# Mutating a nanobody against arsenate reductase

The target is arsenate reductase: MTDNIRIFHNPRCSKSRQTLALIEESGVEPTVIKYLETPPTPEELRDLLTKLDMPARDLLRKGEDAYKENNLSDPQLSDDALIEAMVKFPKLIERPIVAKGDKAIIGRPPERVNTLL

The starting nanobody, numbered sequentially along its chain like the target: QVQLVESGGGLVQSGDSLRLSCTASGRISDFIRVGWYRQAPGKRRELVADIYTSGYIRYADSVKGRFTISRDNTKDTVYLQMNSLKPEDTAVYYCNAFNADLYEKYWGKGTQVTVSS

Co-folded model of the target and the binder:
Amino acid sequence: MTDNIRIFHNPRCSKSRQTLALIEESGVEPTVIKYLETPPTPEELRDLLTKLDMPARDLLRKGEDAYKENNLSDPQLSDDALIEAMVKFPKLIERPIVAKGDKAIIGRPPERVNTLL
Amino acid sequence: QVQLVESGGGLVQSGDSLRLSCTASGRISDFIRVGWYRQAPGKRRELVADIYTSGYIRYADSVKGRFTISRDNTKDTVYLQMNSLKPEDTAVYYCNAFNADLYEKYWGKGTQVTVSS
Repeated sequence: MTDNIRIFHNPRCSKSRQTLALIEESGVEPTVIKYLETPPTPEELRDLLTKLDMPARDLLRKGEDAYKENNLSDPQLSDDALIEAMVKFPKLIERPIVAKGDKAIIGRPPERVNTLL
Repeated sequence: QVQLVESGGGLVQSGDSLRLSCTASGRISDFIRVGWYRQAPGKRRELVADIYTSGYIRYADSVKGRFTISRDNTKDTVYLQMNSLKPEDTAVYYCNAFNADLYEKYWGKGTQVTVSS
């Protein structure tokens, strides 16, 4: 019928909570994926990046310990290397990601989700 | 409990301007979104304009270019400047606010706007 909305959610993140609240307030029941507990696969993350229309480097949270500890600032690192790092250390993934059909957004600010509702 | 109090409604002639105010009894910055809805007799309540804490604004197509929403967090007030009023703008105007963290919506009692030809 309609494409399901998926939110890659961190309950401890205010932007993630606010984005989820906007989805629910619109009358939509999204699939909530707690990606820190159930990390995306490399294939799933590639699919999300395609839907976001961004390279892997743009999805990284550069303030995380794993970013510095794994030298992810190195510009020679391939997208595949950055994707593997985000799968291994899911705190590196910017959140929330909201996906519907062939599109996705990052809920920063949270109201960007309105483009998918 | 937060209360929203509208003011500024009245009877005006076509082409006139009015400015509506909505003052919250609590902090308006606690709401991710505040705005104005209206309901004419026999019609459904419809969005007129709202503003998010990020500064993102939505307008109904019927009011674009004529109405301007703004907020003043220091006065806990949201404003609706209504220019070039038409008889079709006749309605009860309601202030609305959404607290995404508490998942609570608040409505004012409404203020009547009547636009005569």

Nothing here has been assayed: all structures and effects on binding are computed predictions.

## 1. Ser54Ala

Ser54, in the nanobody's CDR2 loop, rests against the target's Pro109 and hydrogen-bonds to its Glu111. With Ser54Ala, is the nanobody predicted to become less sticky?

Yes, much less sticky than the parent sequence, the best design so far. The model finds no reliable docking position. Alanine lacks serine's hydroxyl, so the lost hydrogen bond is a likely cause.

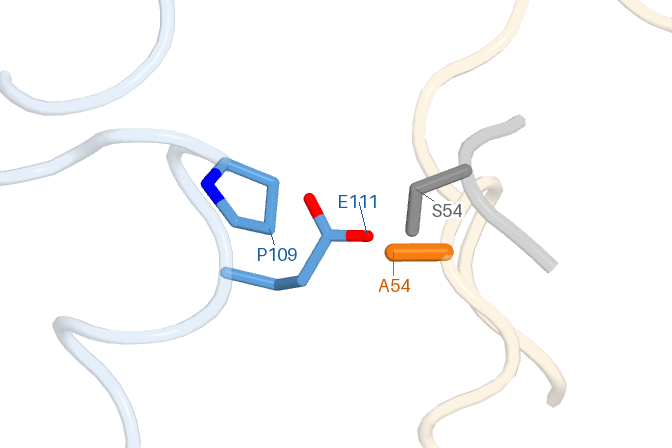
Ser54Ala near Pro109 and Glu111, with the old side chain gray, the new one orange and the target's residues blue. In every panel, a dashed line is a polar contact in that particular model; the text follows the consensus of the predictions, so the two can differ.

## 2. Ser54Leu

The same serine, next to the target's Pro109 and Glu111, now becomes leucine. Does predicted binding drop?

Yes, it drops sharply, and the placement is again uncertain. Leucine offers more hydrophobic surface than alanine but also lacks a hydroxyl, suggesting that extra bulk cannot replace the bond to Glu111.

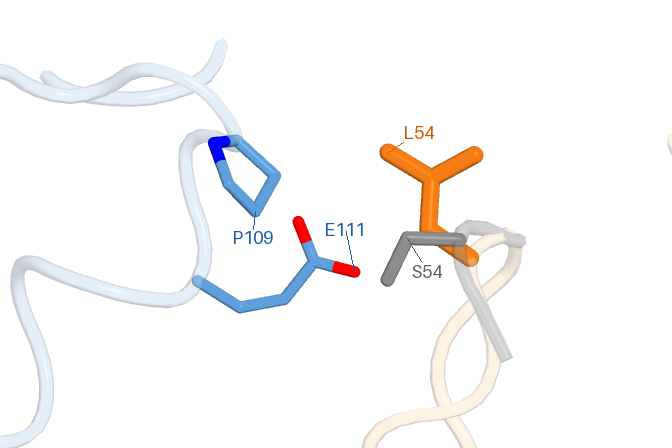
Ser54Leu beside the target's Pro109 and Glu111.

## 3. Tyr56Lys

Tyr56, also in CDR2, lies against the target's Glu111. Is Tyr56Lys expected to harm binding?

Yes, the prediction is severe harm, with no dependable bound arrangement. Lysine might seem a natural partner for glutamate, and the contacts do not explain why it fares so poorly.

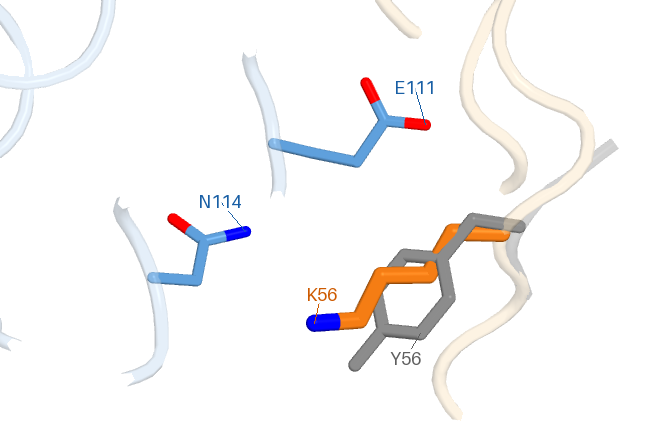
Tyr56Lys, overlaid on the earlier design's pose, with the target's Glu111 and Asn114.

## 4. Tyr56Met

This candidate replaces the same tyrosine, next to the target's Glu111, with methionine. Is it modelled as a stronger or weaker binder than the parent sequence?

Neither: it is about on par, and the parent sequence stays. Methionine keeps the contact with Glu111, so an aromatic ring seems unnecessary here.

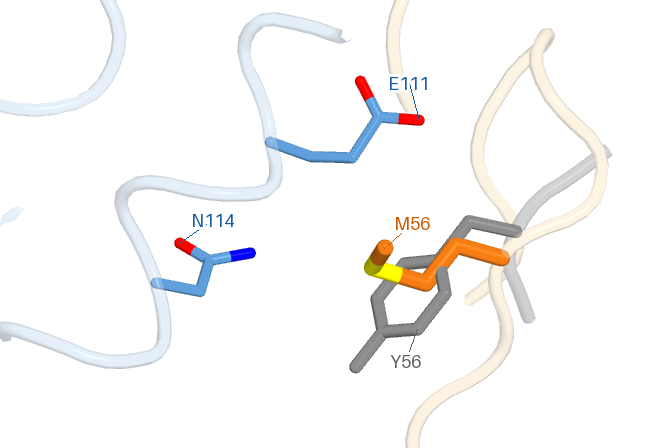
Tyr56Met near the target's Glu111 and Asn114.

## 5. Tyr52Asn

Tyr52 in CDR2 touches the target's Leu22 and Glu111 and hydrogen-bonds to its Asn114. Is Tyr52Asn a predicted help, a hindrance or neither?

A major hindrance, leaving no convincing model of the complex. Asparagine can form hydrogen bonds, but it is probably too short to cover Leu22 and reach Asn114 as tyrosine does.

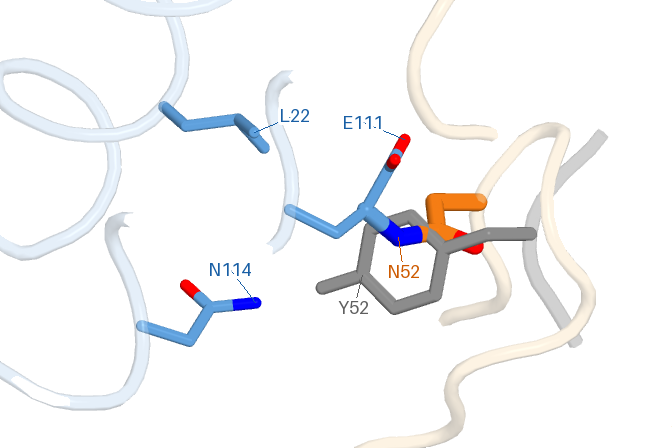
Tyr52Asn with the target's Leu22, Glu111 and Asn114.

## 6. Arg33Glu

Arg33 in CDR1 forms a salt bridge with Glu25, on a target helix. Does Arg33Glu make the modelled nanobody less sticky?

Yes, far less sticky in the prediction, which cannot place it with confidence. Reversing the charge removes the salt bridge and probably sets up repulsion with Glu25.

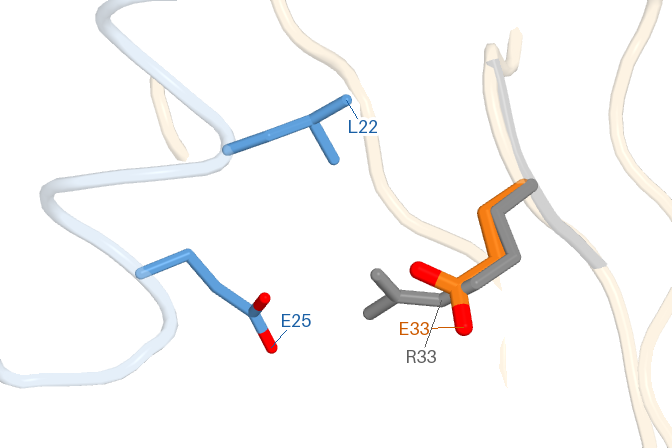
Arg33Glu, overlaid on the earlier design's pose, with the target's Leu22 and Glu25.

## 7. Tyr103Arg

Tyr103 in CDR3 lies against the target's Ala21, Glu24 and Glu25 and hydrogen-bonds to the backbone of both glutamates. With Tyr103Arg, does computed binding drop?

No, it climbs, and this candidate becomes the parent sequence. Arg103 keeps the Ala21 contact and forms a salt bridge with Glu24. Pairing with that acidic side chain apparently outweighs losing the backbone hydrogen bonds and the Glu25 contact.

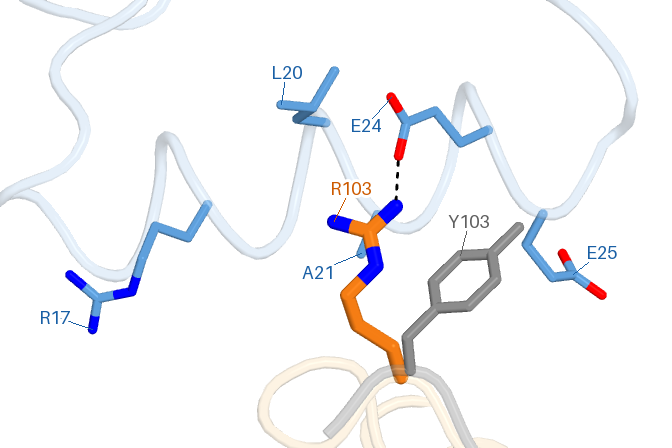
Tyr103Arg beside the target's Ala21, Glu24 and Glu25.

## 8. Tyr52Val

In the parent sequence, now carrying Arg103, Tyr52 still meets the target's Leu22, Glu111 and Asn114. Is Tyr52Val predicted to be harmful?

Yes, very harmful, and no trustworthy docking emerges. Valine is hydrophobic, which could suit Leu22, but it probably falls short of the target, and its side chain cannot hydrogen-bond to Asn114.

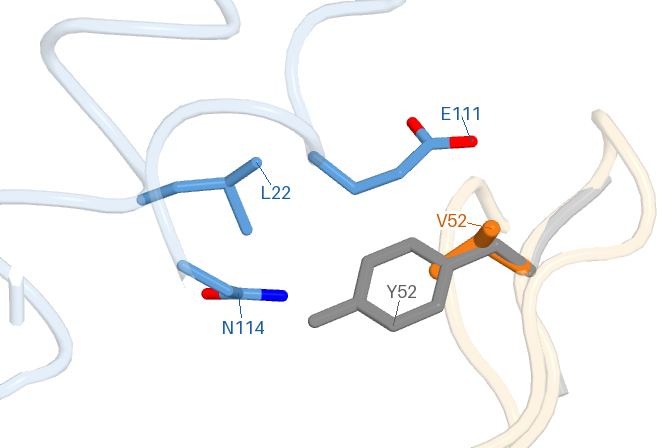
Tyr52Val, overlaid on the earlier design's pose, with the target's Leu22, Glu111 and Asn114.

## 9. Asp101Trp

In the parent sequence, Asp101 of CDR3 hydrogen-bonds to the target's Gln18. Is Asp101Trp expected to bind more strongly or more weakly?

Much more weakly, according to the model, which settles on no clear binding position. Tryptophan removes the carboxylate that bonds to Gln18, and its large rings may be hard to accommodate.

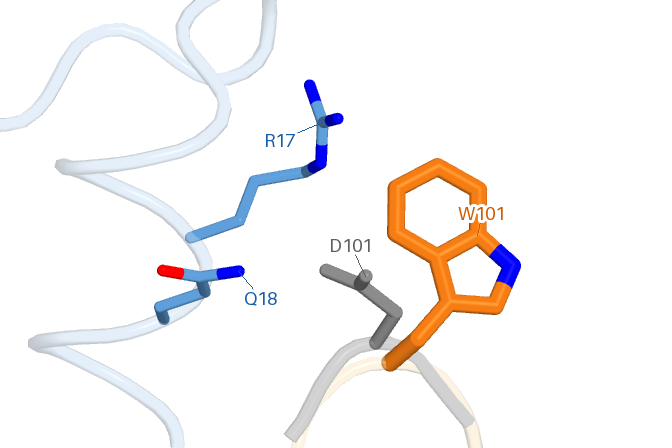
Asp101Trp near the target's Arg17 and Gln18.

## 10. Tyr52Ser

Here serine replaces the tyrosine that spans the target's Leu22, Glu111 and Asn114. Does the model count Tyr52Ser as a help, a hindrance or neither?

A serious hindrance, with the docking left in doubt. Serine keeps a hydroxyl but holds it much closer to the backbone. Three smaller replacements now point the same way: tyrosine's reach and broad ring probably matter.

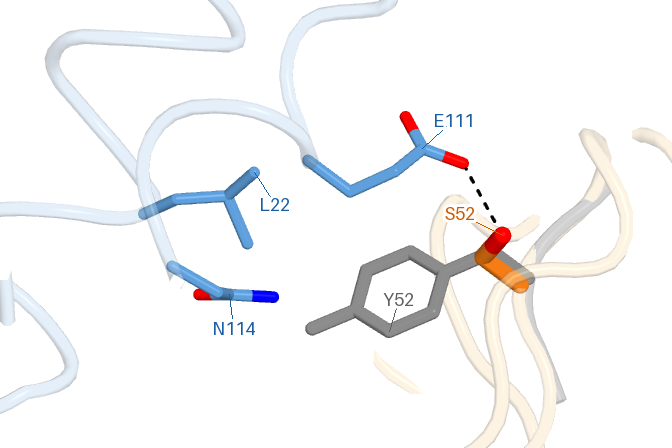
Tyr52Ser with the target's Leu22, Glu111 and Asn114.

## 11. Asp101Tyr

Asp101, hydrogen-bonded to the target's Gln18, now becomes tyrosine. Is the nanobody predicted to be less sticky?

Yes, by a wide margin. Tyr101 only grazes the target's Arg17, and the bond to Gln18 is gone. Together with the tryptophan result, this suggests that a bulky aromatic group is a poor substitute for the small acidic side chain.

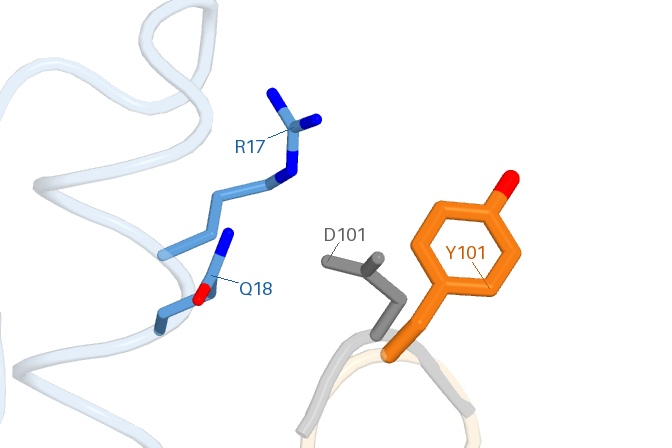
Tyr replacing Asp101 near the target's Arg17 and Gln18.

## 12. Ile32Thr

Ile32 in CDR1 nestles against the target's Gln18, Leu22 and Pro110. Does Ile32Thr lower predicted binding?

Yes, steeply. Thr32 makes no lasting contact with the target, and the nanobody's Phe98 also loses touch with the target's Ala21. Threonine is branched like isoleucine but smaller and more polar, so it probably fills this largely hydrophobic spot poorly, loosening the packing nearby.

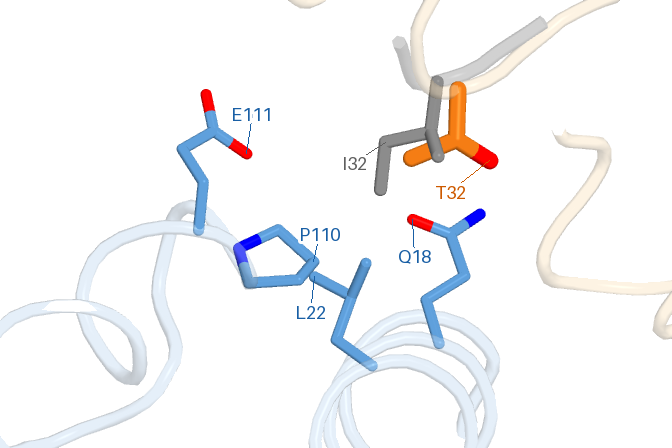
Ile32Thr with the target's Gln18, Leu22 and Pro110.

## 13. Arg103Lys

Arg103 touches the target's Ala21 and pairs with its Glu24. Is Arg103Lys expected to harm binding?

No, it is predicted to be about neutral, and the parent sequence keeps arginine. Lys103 retains both the Ala21 contact and the salt bridge. What seems to count is a positive charge on a long, flexible side chain, which either residue supplies.

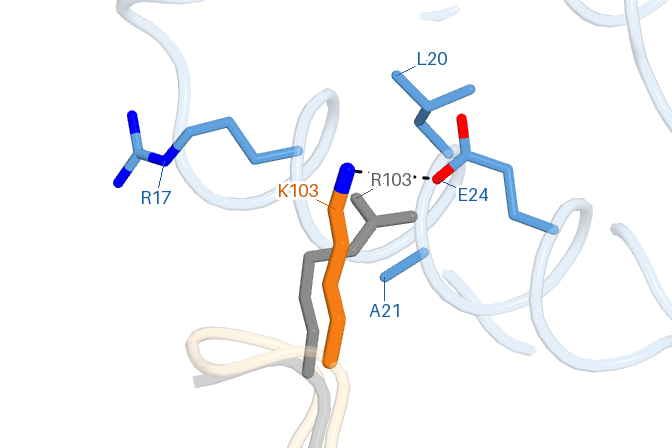
Arg103Lys beside the target's Ala21 and Glu24.

## 14. Tyr56Asp

Tyr56 still rests against the target's Glu111. Is the Tyr56Asp candidate computed to be a stronger or weaker binder than the parent sequence?

A stronger one in the model, so it becomes the new parent sequence, with Asp56 joining Arg103. Asp56 keeps the contact with Glu111 while bringing two negative charges close together. That would ordinarily be unfavorable, and the contacts do not account for the gain.

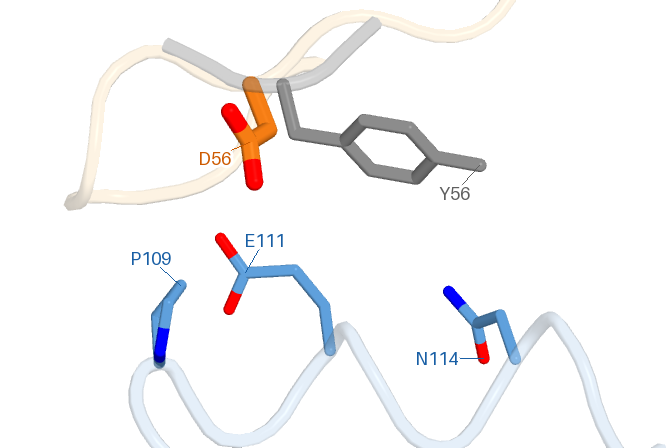
Tyr56Asp near the target's Pro109, Glu111 and Asn114.

## 15. Asp56Arg

Asp56 now touches the target's like-charged Glu111. Is Asp56Arg a predicted help, a hindrance or neither?

A large hindrance, and the model loses confidence in where the nanobody sits. Arginine echoes lysine here: the position appears to disfavor long, positive side chains despite the neighboring glutamate, for reasons the contacts leave open.

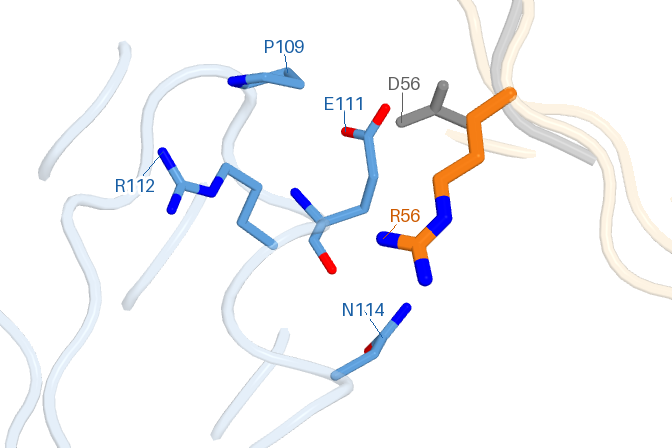
Asp56Arg, overlaid on the earlier design's pose, with the target's Pro109, Glu111, Arg112 and Asn114.

## 16. Arg103Glu

Glutamate replaces Arg103, which touches the target's Ala21 and forms a salt bridge with its Glu24. Does the modelled nanobody become less sticky?

Yes, its predicted binding is far weaker. Glu103 loses both interactions and puts a negative charge near Glu24. Repulsion in place of attraction is the likely cause, consistent with arginine and lysine both doing well here.

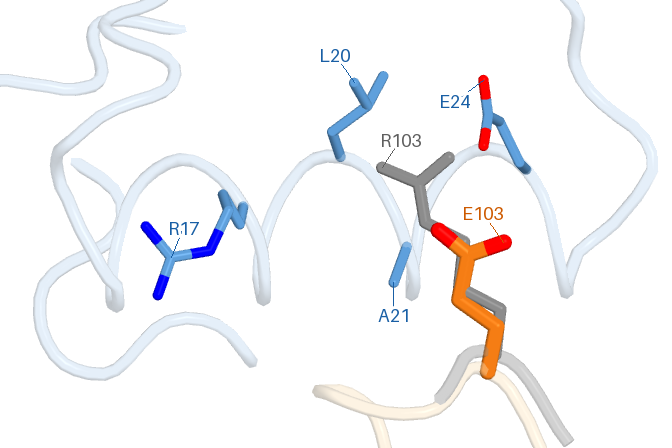
Arg103Glu beside the target's Ala21 and Glu24.

## The resulting design

The best design overall carries Tyr56Asp/Tyr103Arg. It is predicted to bind far better than the starting nanobody, though its interface is modelled with only moderate confidence.

Its sequence is: QVQLVESGGGLVQSGDSLRLSCTASGRISDFIRVGWYRQAPGKRRELVADIYTSGDIRYADSVKGRFTISRDNTKDTVYLQMNSLKPEDTAVYYCNAFNADLREKYWGKGTQVTVSS

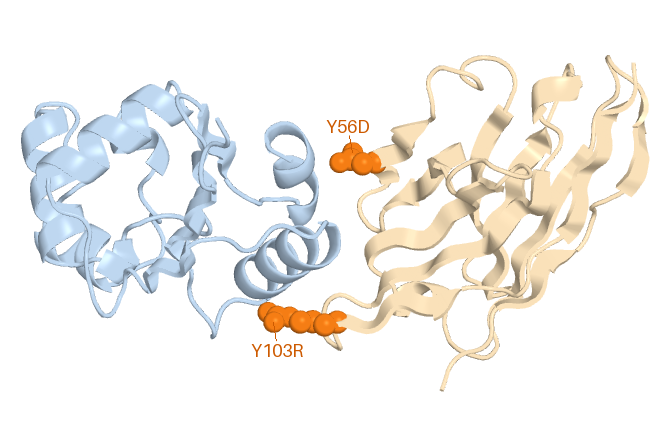
The whole final complex, with the target pale blue, the nanobody pale orange and the side chains that differ from the start as orange spheres.

## What this target wants from a binder

The predictions favor positive side chains facing the target's helical Glu24 and Glu25: arginine at nanobody position 33, and arginine or lysine at 103. Glutamate at either position is strongly disfavored. The nanobody's Lys105 also pairs with Glu25, while its Phe98 covers Ala21, Leu22 and Glu25 and its Ala100 touches Gln18, but no candidate tests these three positions.

Around the target's Leu22 and its stretch from Pro109 to Asn114, the predictions favor keeping the nanobody's hydrophobic Ile32, the long reach of Tyr52 and the small hydroxyl-bearing Ser54. They argue against threonine at 32, shorter side chains at 52 and nonpolar ones at 54. In CDR3, Asp101 is preferred to bulky aromatics near the target's Gln18.

At nanobody position 56, the predictions favor aspartate, tolerate tyrosine or methionine, and strongly disfavor lysine and arginine. Matching opposite charges is thus a useful guide at the target's Glu24 and Glu25, but a misleading one where position 56 meets Glu111.